The target is a bacterial phage-related protein: MKPLRFLGDSLTRLREFDTDTKQDAGYQLDKVQHGEQPDDFKPMPSIGKGVEEIRIWDESGTYRVIYTARLADAVYVLHAFQKKTQATAKRDIDLAKARFAELMRSK

The starting nanobody, numbered sequentially along its chain: EVQLVESGGGLVQPGGSLTLSCAASGFLNFPDLLAWYRQAPGKKRELVAYIGRHQDGPYMKSVKGRFTISRDNAKNSVYLQMNSLRAEDTAVYYCAAFHTGDWSWYWGQGTLVTVSS

The predicted pose of the binder on its target:
Amino acid sequence: MKPLRFLGDSLTRLREFDTDTKQDAGYQLDKVQHGEQPDDFKPMPSIGKGVEEIRIWDESGTYRVIYTARLADAVYVLHAFQKKTQATAKRDIDLAKARFAELMRSK
Amino acid sequence: EVQLVESGGGLVQPGGSLTLSCAASGFLNFPDLLAWYRQAPGKKRELVAYIGRHQDGPYMKSVKGRFTISRDNAKNSVYLQMNSLRAEDTAVYYCAAFHTGDWSWYWGQGTLVTVSS
Repeated sequence: MKPLRFLGDSLTRLREFDTDTKQDAGYQLDKVQHGEQPDDFKPMPSIGKGVEEIRIWDESGTYRVIYTARLADAVYVLHAFQKKTQATAKRDIDLAKARFAELMRSK
Repeated sequence: EVQLVESGGGLVQPGGSLTLSCAASGFLNFPDLLAWYRQAPGKKRELVAYIGRHQDGPYMKSVKGRFTISRDNAKNSVYLQMNSLRAEDTAVYYCAAFHTGDWSWYWGQGTLVTVSS
């Protein structure tokens, strides 16, 4: 089982999710830590090779967790957010890109 | 201090049944996400089943239809009903709970289940 590493403020973002969404995110990330896929995910090649987005649907809204498990040492959480508009999604994708680029330079 | 205490393990014959119990204490609120894991000798720890606030599952493929996870929020407890037991179910079974406040899984010490004739 790989440990989790949270980049930037990604843990803070996850902790701001409502209770049901935090539980689901915990479950989905635990699956990834054990080498399994989330129930609902999308590859994100525009962010980087091996980057994926967990998609969480809740009554309070639509949530995303962007992560990579491509590295052997850990599952890296790049960003977490509630999807509100297309413009917000663009800014969130760009943040995940920047964090992924920095991660890969540090390796 | 958070504690998870498993009970109900033991020796049982193939085809038999056992109910595992796990009592949780030390949580401010009983977590909504609970699980059972198992570890057979010489193998990696593997997920057996999850249970959330309102529904059970998923289950590992080899136990689906034979094992049922359940919870009793009034007793801060989670259970694993194991039916039609097979020799390959022999393992130490661990209760686990996910605490959202520190984003951590908490584990019990485990209870041994031995399936042997």

Every structure and outcome here reflects a computed view of the interface rather than a laboratory measurement.

With isoleucine in place of the binder's Asp32 and phenylalanine in place of Leu33, the complex is predicted to be less stable. In the starting design, our first parent, both CDR1 residues rest against the target's helical Gln23, and Leu33 also meets Tyr27. The candidate has no reliable pose, so neither swap can be singled out, and the parent stays.

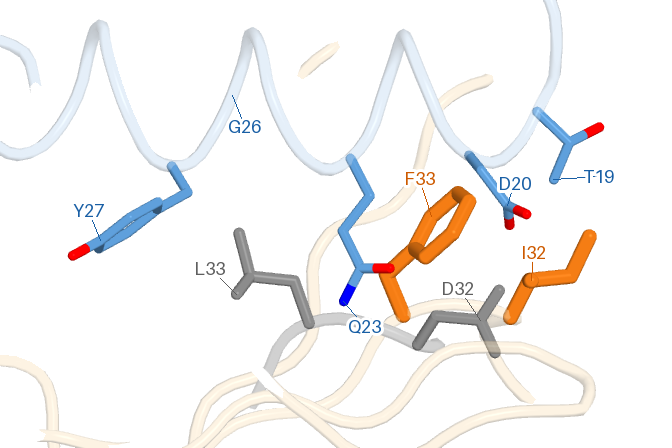
Ile32 and Phe33 near target Gln23 and Tyr27, with old side chains gray, new ones orange and target residues blue. Dashes in these pictures mark polar contacts in a single prediction; the discussion ignores those that don't recur across predictions.

Threonine in place of Leu33, set against the parent, leaves the predicted advantage with the parent. Leucine's contacts with target Gln23 and Tyr27 give way to an uncertain pose. Threonine is shorter and more polar, so it may cover that surface less well.

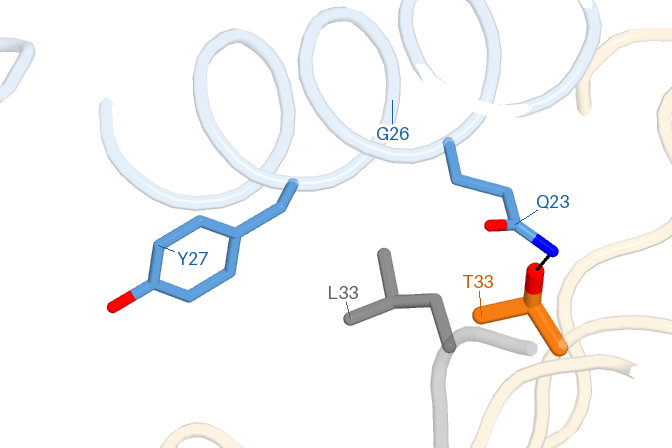
Threonine in place of Leu33, beside target Gln23, Gly26 and Tyr27.

Leucine in place of Phe98 and alanine in place of Trp105 render the binder less potent in the prediction. These CDR3 rings lie against target Gly26 and Asp30, respectively. A helical glycine leaves room for a large neighbour, so smaller side chains probably leave gaps, although the candidate cannot be placed well enough to check.

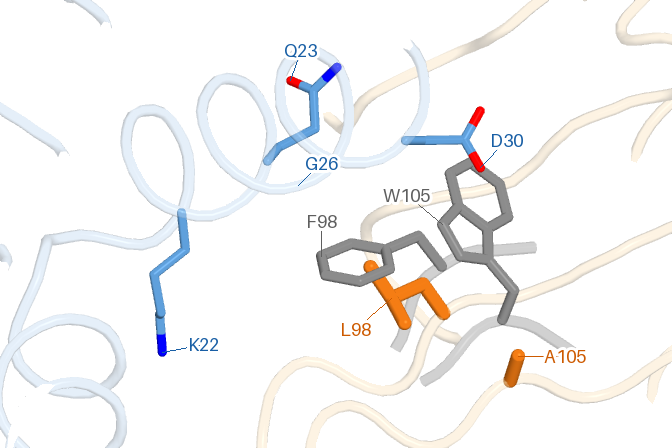
The swaps to Leu98 and Ala105, with target Lys22, Gln23, Gly26 and Asp30.

Threonine in place of Gly101 is expected to make the nanobody bind about as well as before. This CDR3 position hydrogen-bonds to target Arg15 through its backbone, and threonine keeps that bond, which may explain the tolerance. The binder's framework Tyr37 loses contact with target His34 at no evident cost. The swap is not carried forward.

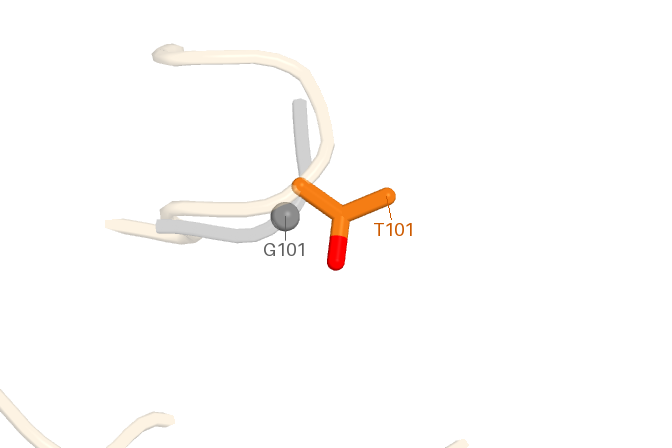
Threonine in place of Gly101, with no target residue close enough to be drawn.

The predicted effect on affinity of asparagine in place of Asp32 and histidine in place of Leu33 is detrimental. No dependable arrangement replaces the parent's packing against target Gln23 and Tyr27. A preference for leucine would fit all the position 33 results so far, though losing the charge at position 32 could also matter.

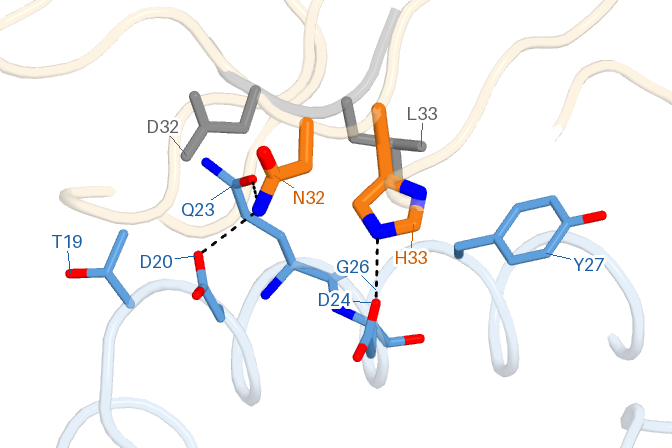
The swaps to Asn32 and His33, near target Asp20, Gln23 and Tyr27.

If the binder takes asparagine in place of Arg53 and isoleucine in place of Thr100, the modelled complex becomes less stable. In the parent, Arg53 in CDR2 forms a salt bridge with target Asp20, while Thr100 in CDR3 sits against target Lys22 and Gln23. Neutral asparagine cannot form that bridge, but with paired swaps and an unresolved pose, the cause remains open.

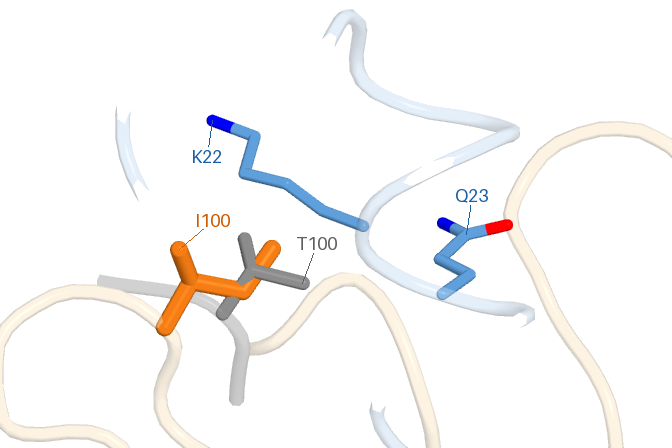
Isoleucine in place of Thr100, beside target Lys22 and Gln23.

Asparagine in place of Pro31 gives the candidate the advantage over the parent in predicted binding. Proline makes no steady target contact from this CDR1 position, whereas Asn31 forms a backbone hydrogen bond with target Gln23. Removing proline's ring frees a backbone NH and may let the loop settle differently. The binder's His54 also gains a hydrogen bond to target Asp20, while its Asp32 and Tyr37 lose their packing against target Gln23 and His34. This candidate becomes the parent.

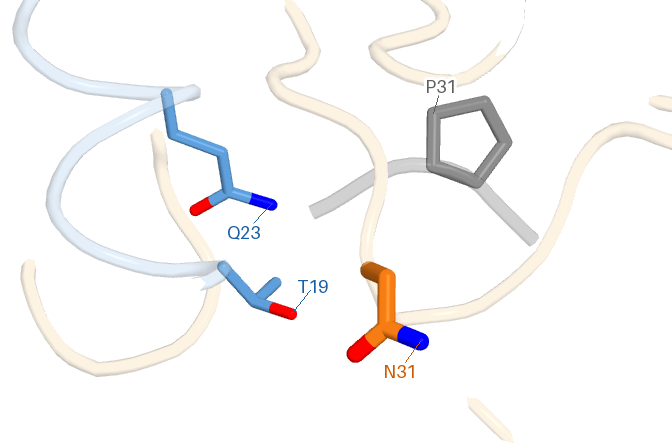
Asparagine in place of Pro31 near target Thr19 and Gln23, with the old binder laid onto the new pose.

Threonine in place of Gly101 and alanine in place of Asp102 leave the binder's computed potency about the same. The backbone bond from position 101 to target Arg15 again survives. Neighbouring Asp102 has no steady target contact, and alanine only grazes Arg15, so the interface changes little. The parent is retained.

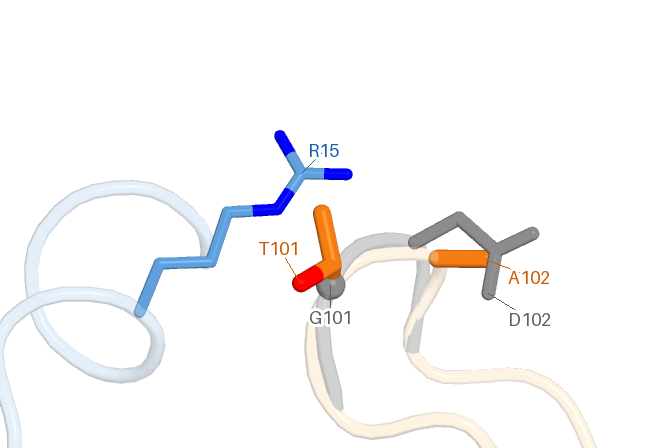
The swaps to Thr101 and Ala102, beside target Arg15.

Asparagine in place of Arg53 and glutamate in place of Thr100 are predicted to make the nanobody bind far worse. In this parent, Arg53 leans on target Thr19, and Thr100 still meets target Lys22 and Gln23. You might expect glutamate to pair with that lysine, but no convincing pose emerges. Either swap could be responsible.

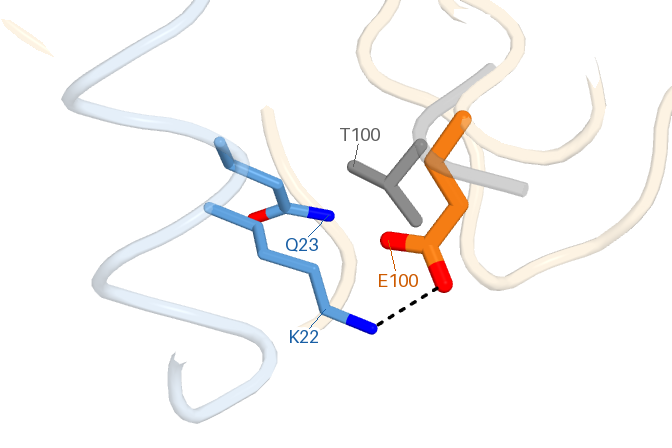
Glutamate in place of Thr100, beside target Lys22 and Gln23.

The expected effect on affinity of phenylalanine in place of Gly52 is strongly detrimental. This CDR2 glycine only brushes target Gln23, and the candidate has no trustworthy pose. The contacts do not explain so large a drop.

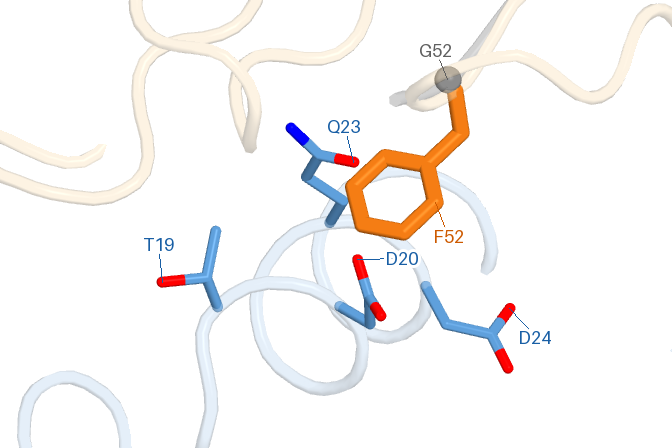
Phenylalanine in place of Gly52, laid onto the parent's pose near target Thr19, Asp20, Gln23 and Asp24.

With asparagine in place of Leu33 and serine in place of Asp102, the complex is predicted to be far less stable. The parent's Leu33 presses against target Gln23, while its Asp102 has no steady partner on the target. Losing leucine's nonpolar surface is a plausible cause, but the pose is uncertain and serine may contribute.

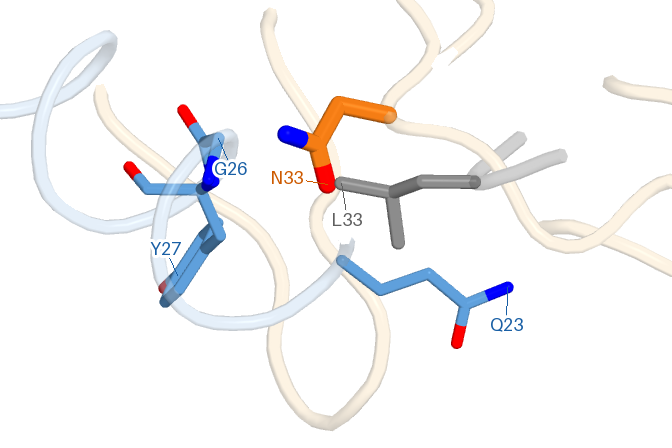
Asparagine in place of Leu33, beside target Gln23, Gly26 and Tyr27.

Phenylalanine in place of Gly52 and alanine in place of Asp102, compared with the parent, give the candidate a large predicted advantage. Where glycine hardly reached the target, the ring now lies across Gln23, Asp24 and Tyr27. The binder's Ala102 only skims target Arg15. In CDR1, Asn31 leaves target Gln23 to pack against and hydrogen-bond with Asp20, and Leu33 trades its packing on Gln23 for a backbone hydrogen bond. The binder's His54 loses its bond to Asp20.

Notice that Phe52 alone fares far worse, and Ala102 alongside Thr101 changes little. The benefit therefore appears to need the combination, for reasons that alanine's faint contact does not reveal. Both swaps pass into the new parent.

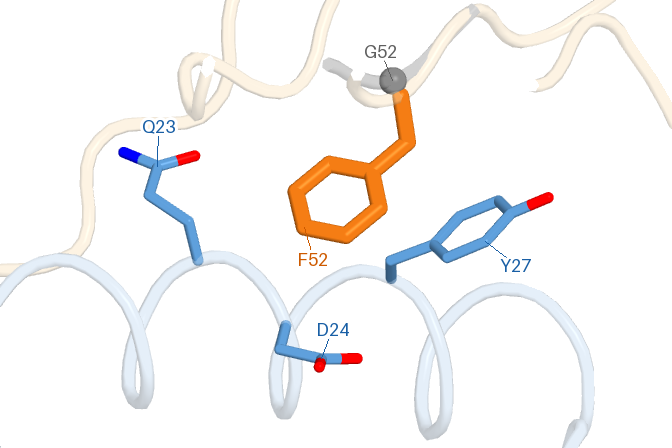
Phenylalanine in place of Gly52 near target Gln23, Asp24 and Tyr27, with the old binder laid onto the new pose.

Histidine in place of Leu33 and glycine in place of Phe52 render the binder far less potent, as modelled. Both parent residues touch target Gln23 and Tyr27, and Phe52 also covers Asp24. The candidate has no settled pose, plausibly because it gives up hydrophobic cover around that tyrosine, though the swaps cannot be weighed separately.

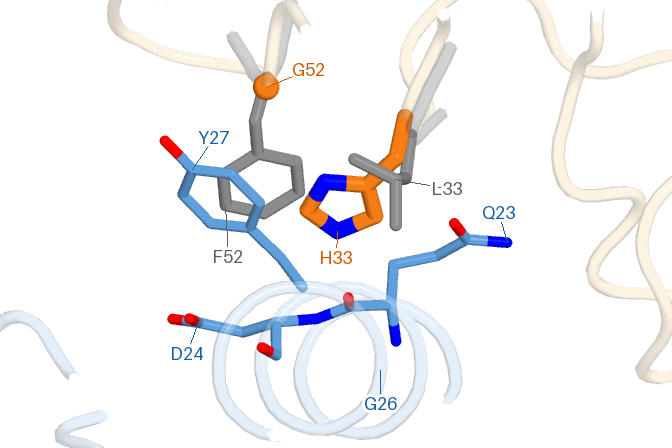
The swaps to His33 and Gly52, laid onto the parent's pose near target Gln23, Asp24 and Tyr27.

Leucine in place of Phe52 is predicted to make the nanobody bind far worse. Leucine still meets target Gln23 and Asp24 but misses Tyr27, which the binder's framework Leu47 now touches. The binder's Asn31 leaves target Asp20, and both it and Leu33 revert to their earlier contacts with Gln23. Hydrophobicity alone seems insufficient here, and the ring's reach and flat face probably matter.

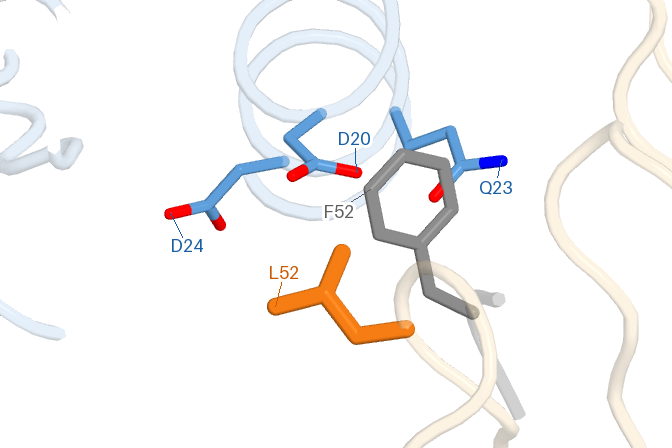
Leucine in place of Phe52 near target Asp20, Gln23 and Asp24, with the old binder laid onto the new pose.

The computed effect on affinity of leucine in place of Phe52 and aspartate in place of Thr100 is severely detrimental. Where threonine packed against target Lys22 and Gln23, aspartate forms salt bridges with Arg15 and Lys22, plus a backbone bond to Arg15. However, the pose shifts: Leu52 merely grazes target Thr19, and CDR1 loses its hydrogen bonds to target Asp20 and Gln23. The new charge pairs apparently cannot make up for these losses.

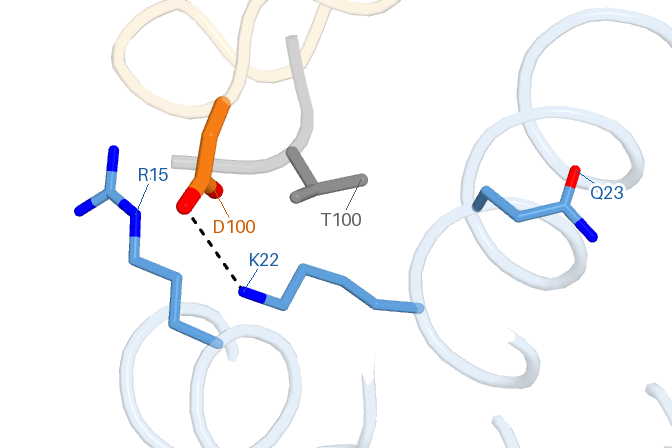
Aspartate in place of Thr100, with target Arg15, Lys22 and Gln23.

If the binder takes alanine in place of Tyr50, the complex is expected to be far less stable. This CDR2 tyrosine lies against target Tyr27, Asp30 and Lys31, and hydrogen-bonds to Asp30 and His34. The candidate cannot be placed reliably, probably because a methyl group supplies neither the ring's surface nor its hydroxyl.

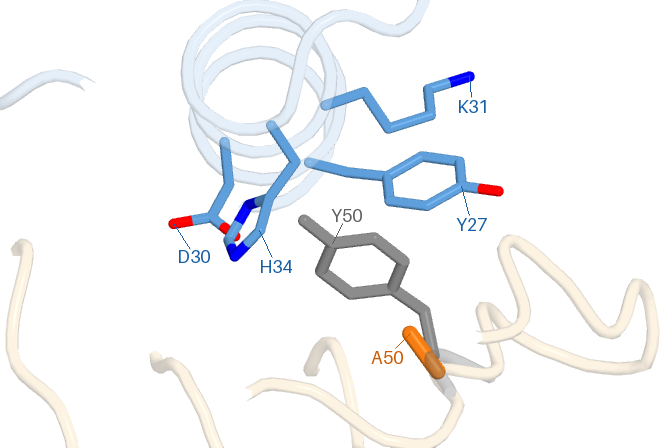
Alanine in place of Tyr50, laid onto the parent's pose near target Tyr27, Asp30, Lys31 and His34.

The best design overall carries Asn31, Phe52 and Ala102, and is predicted to bind far better than the start: EVQLVESGGGLVQPGGSLTLSCAASGFLNFNDLLAWYRQAPGKKRELVAYIFRHQDGPYMKSVKGRFTISRDNAKNSVYLQMNSLRAEDTAVYYCAAFHTGAWSWYWGQGTLVTVSS

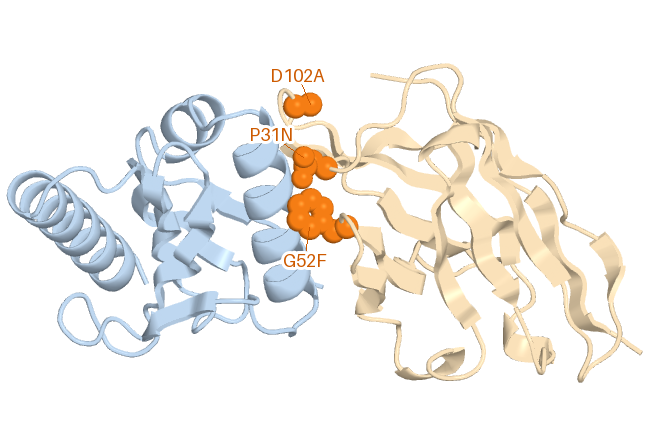
The final complex, with the target pale blue, the binder pale orange and side chains that differ from the start as orange spheres.

The predictions favor a binder that covers the target's helical face from Asp20 to His34, especially Gln23 and Tyr27. Single swaps give the clearest support to tyrosine at binder position 50, leucine at 33 and asparagine rather than proline at 31. Phenylalanine is favored at 52, provided alanine accompanies it at 102.

In CDR3, the predictions favor keeping Phe98 and Trp105 over target Gly26 and Asp30, although these are tested only as a pair. The same caution applies to the binder's Arg53, which ends up paired with target Asp24, and its Thr100. Binder Trp103, never varied, covers a largely hydrophobic target patch that includes Phe6, Leu11 and Leu14. Position 101 reaches target Arg15 through its backbone and accepts either glycine or threonine.

The predictions argue against shrinking the interface aromatics, putting polar side chains at position 33, and trading packing for salt bridges. They also favor judging a swap in context, since the same ring at position 52 can hurt or help depending on a residue in another loop.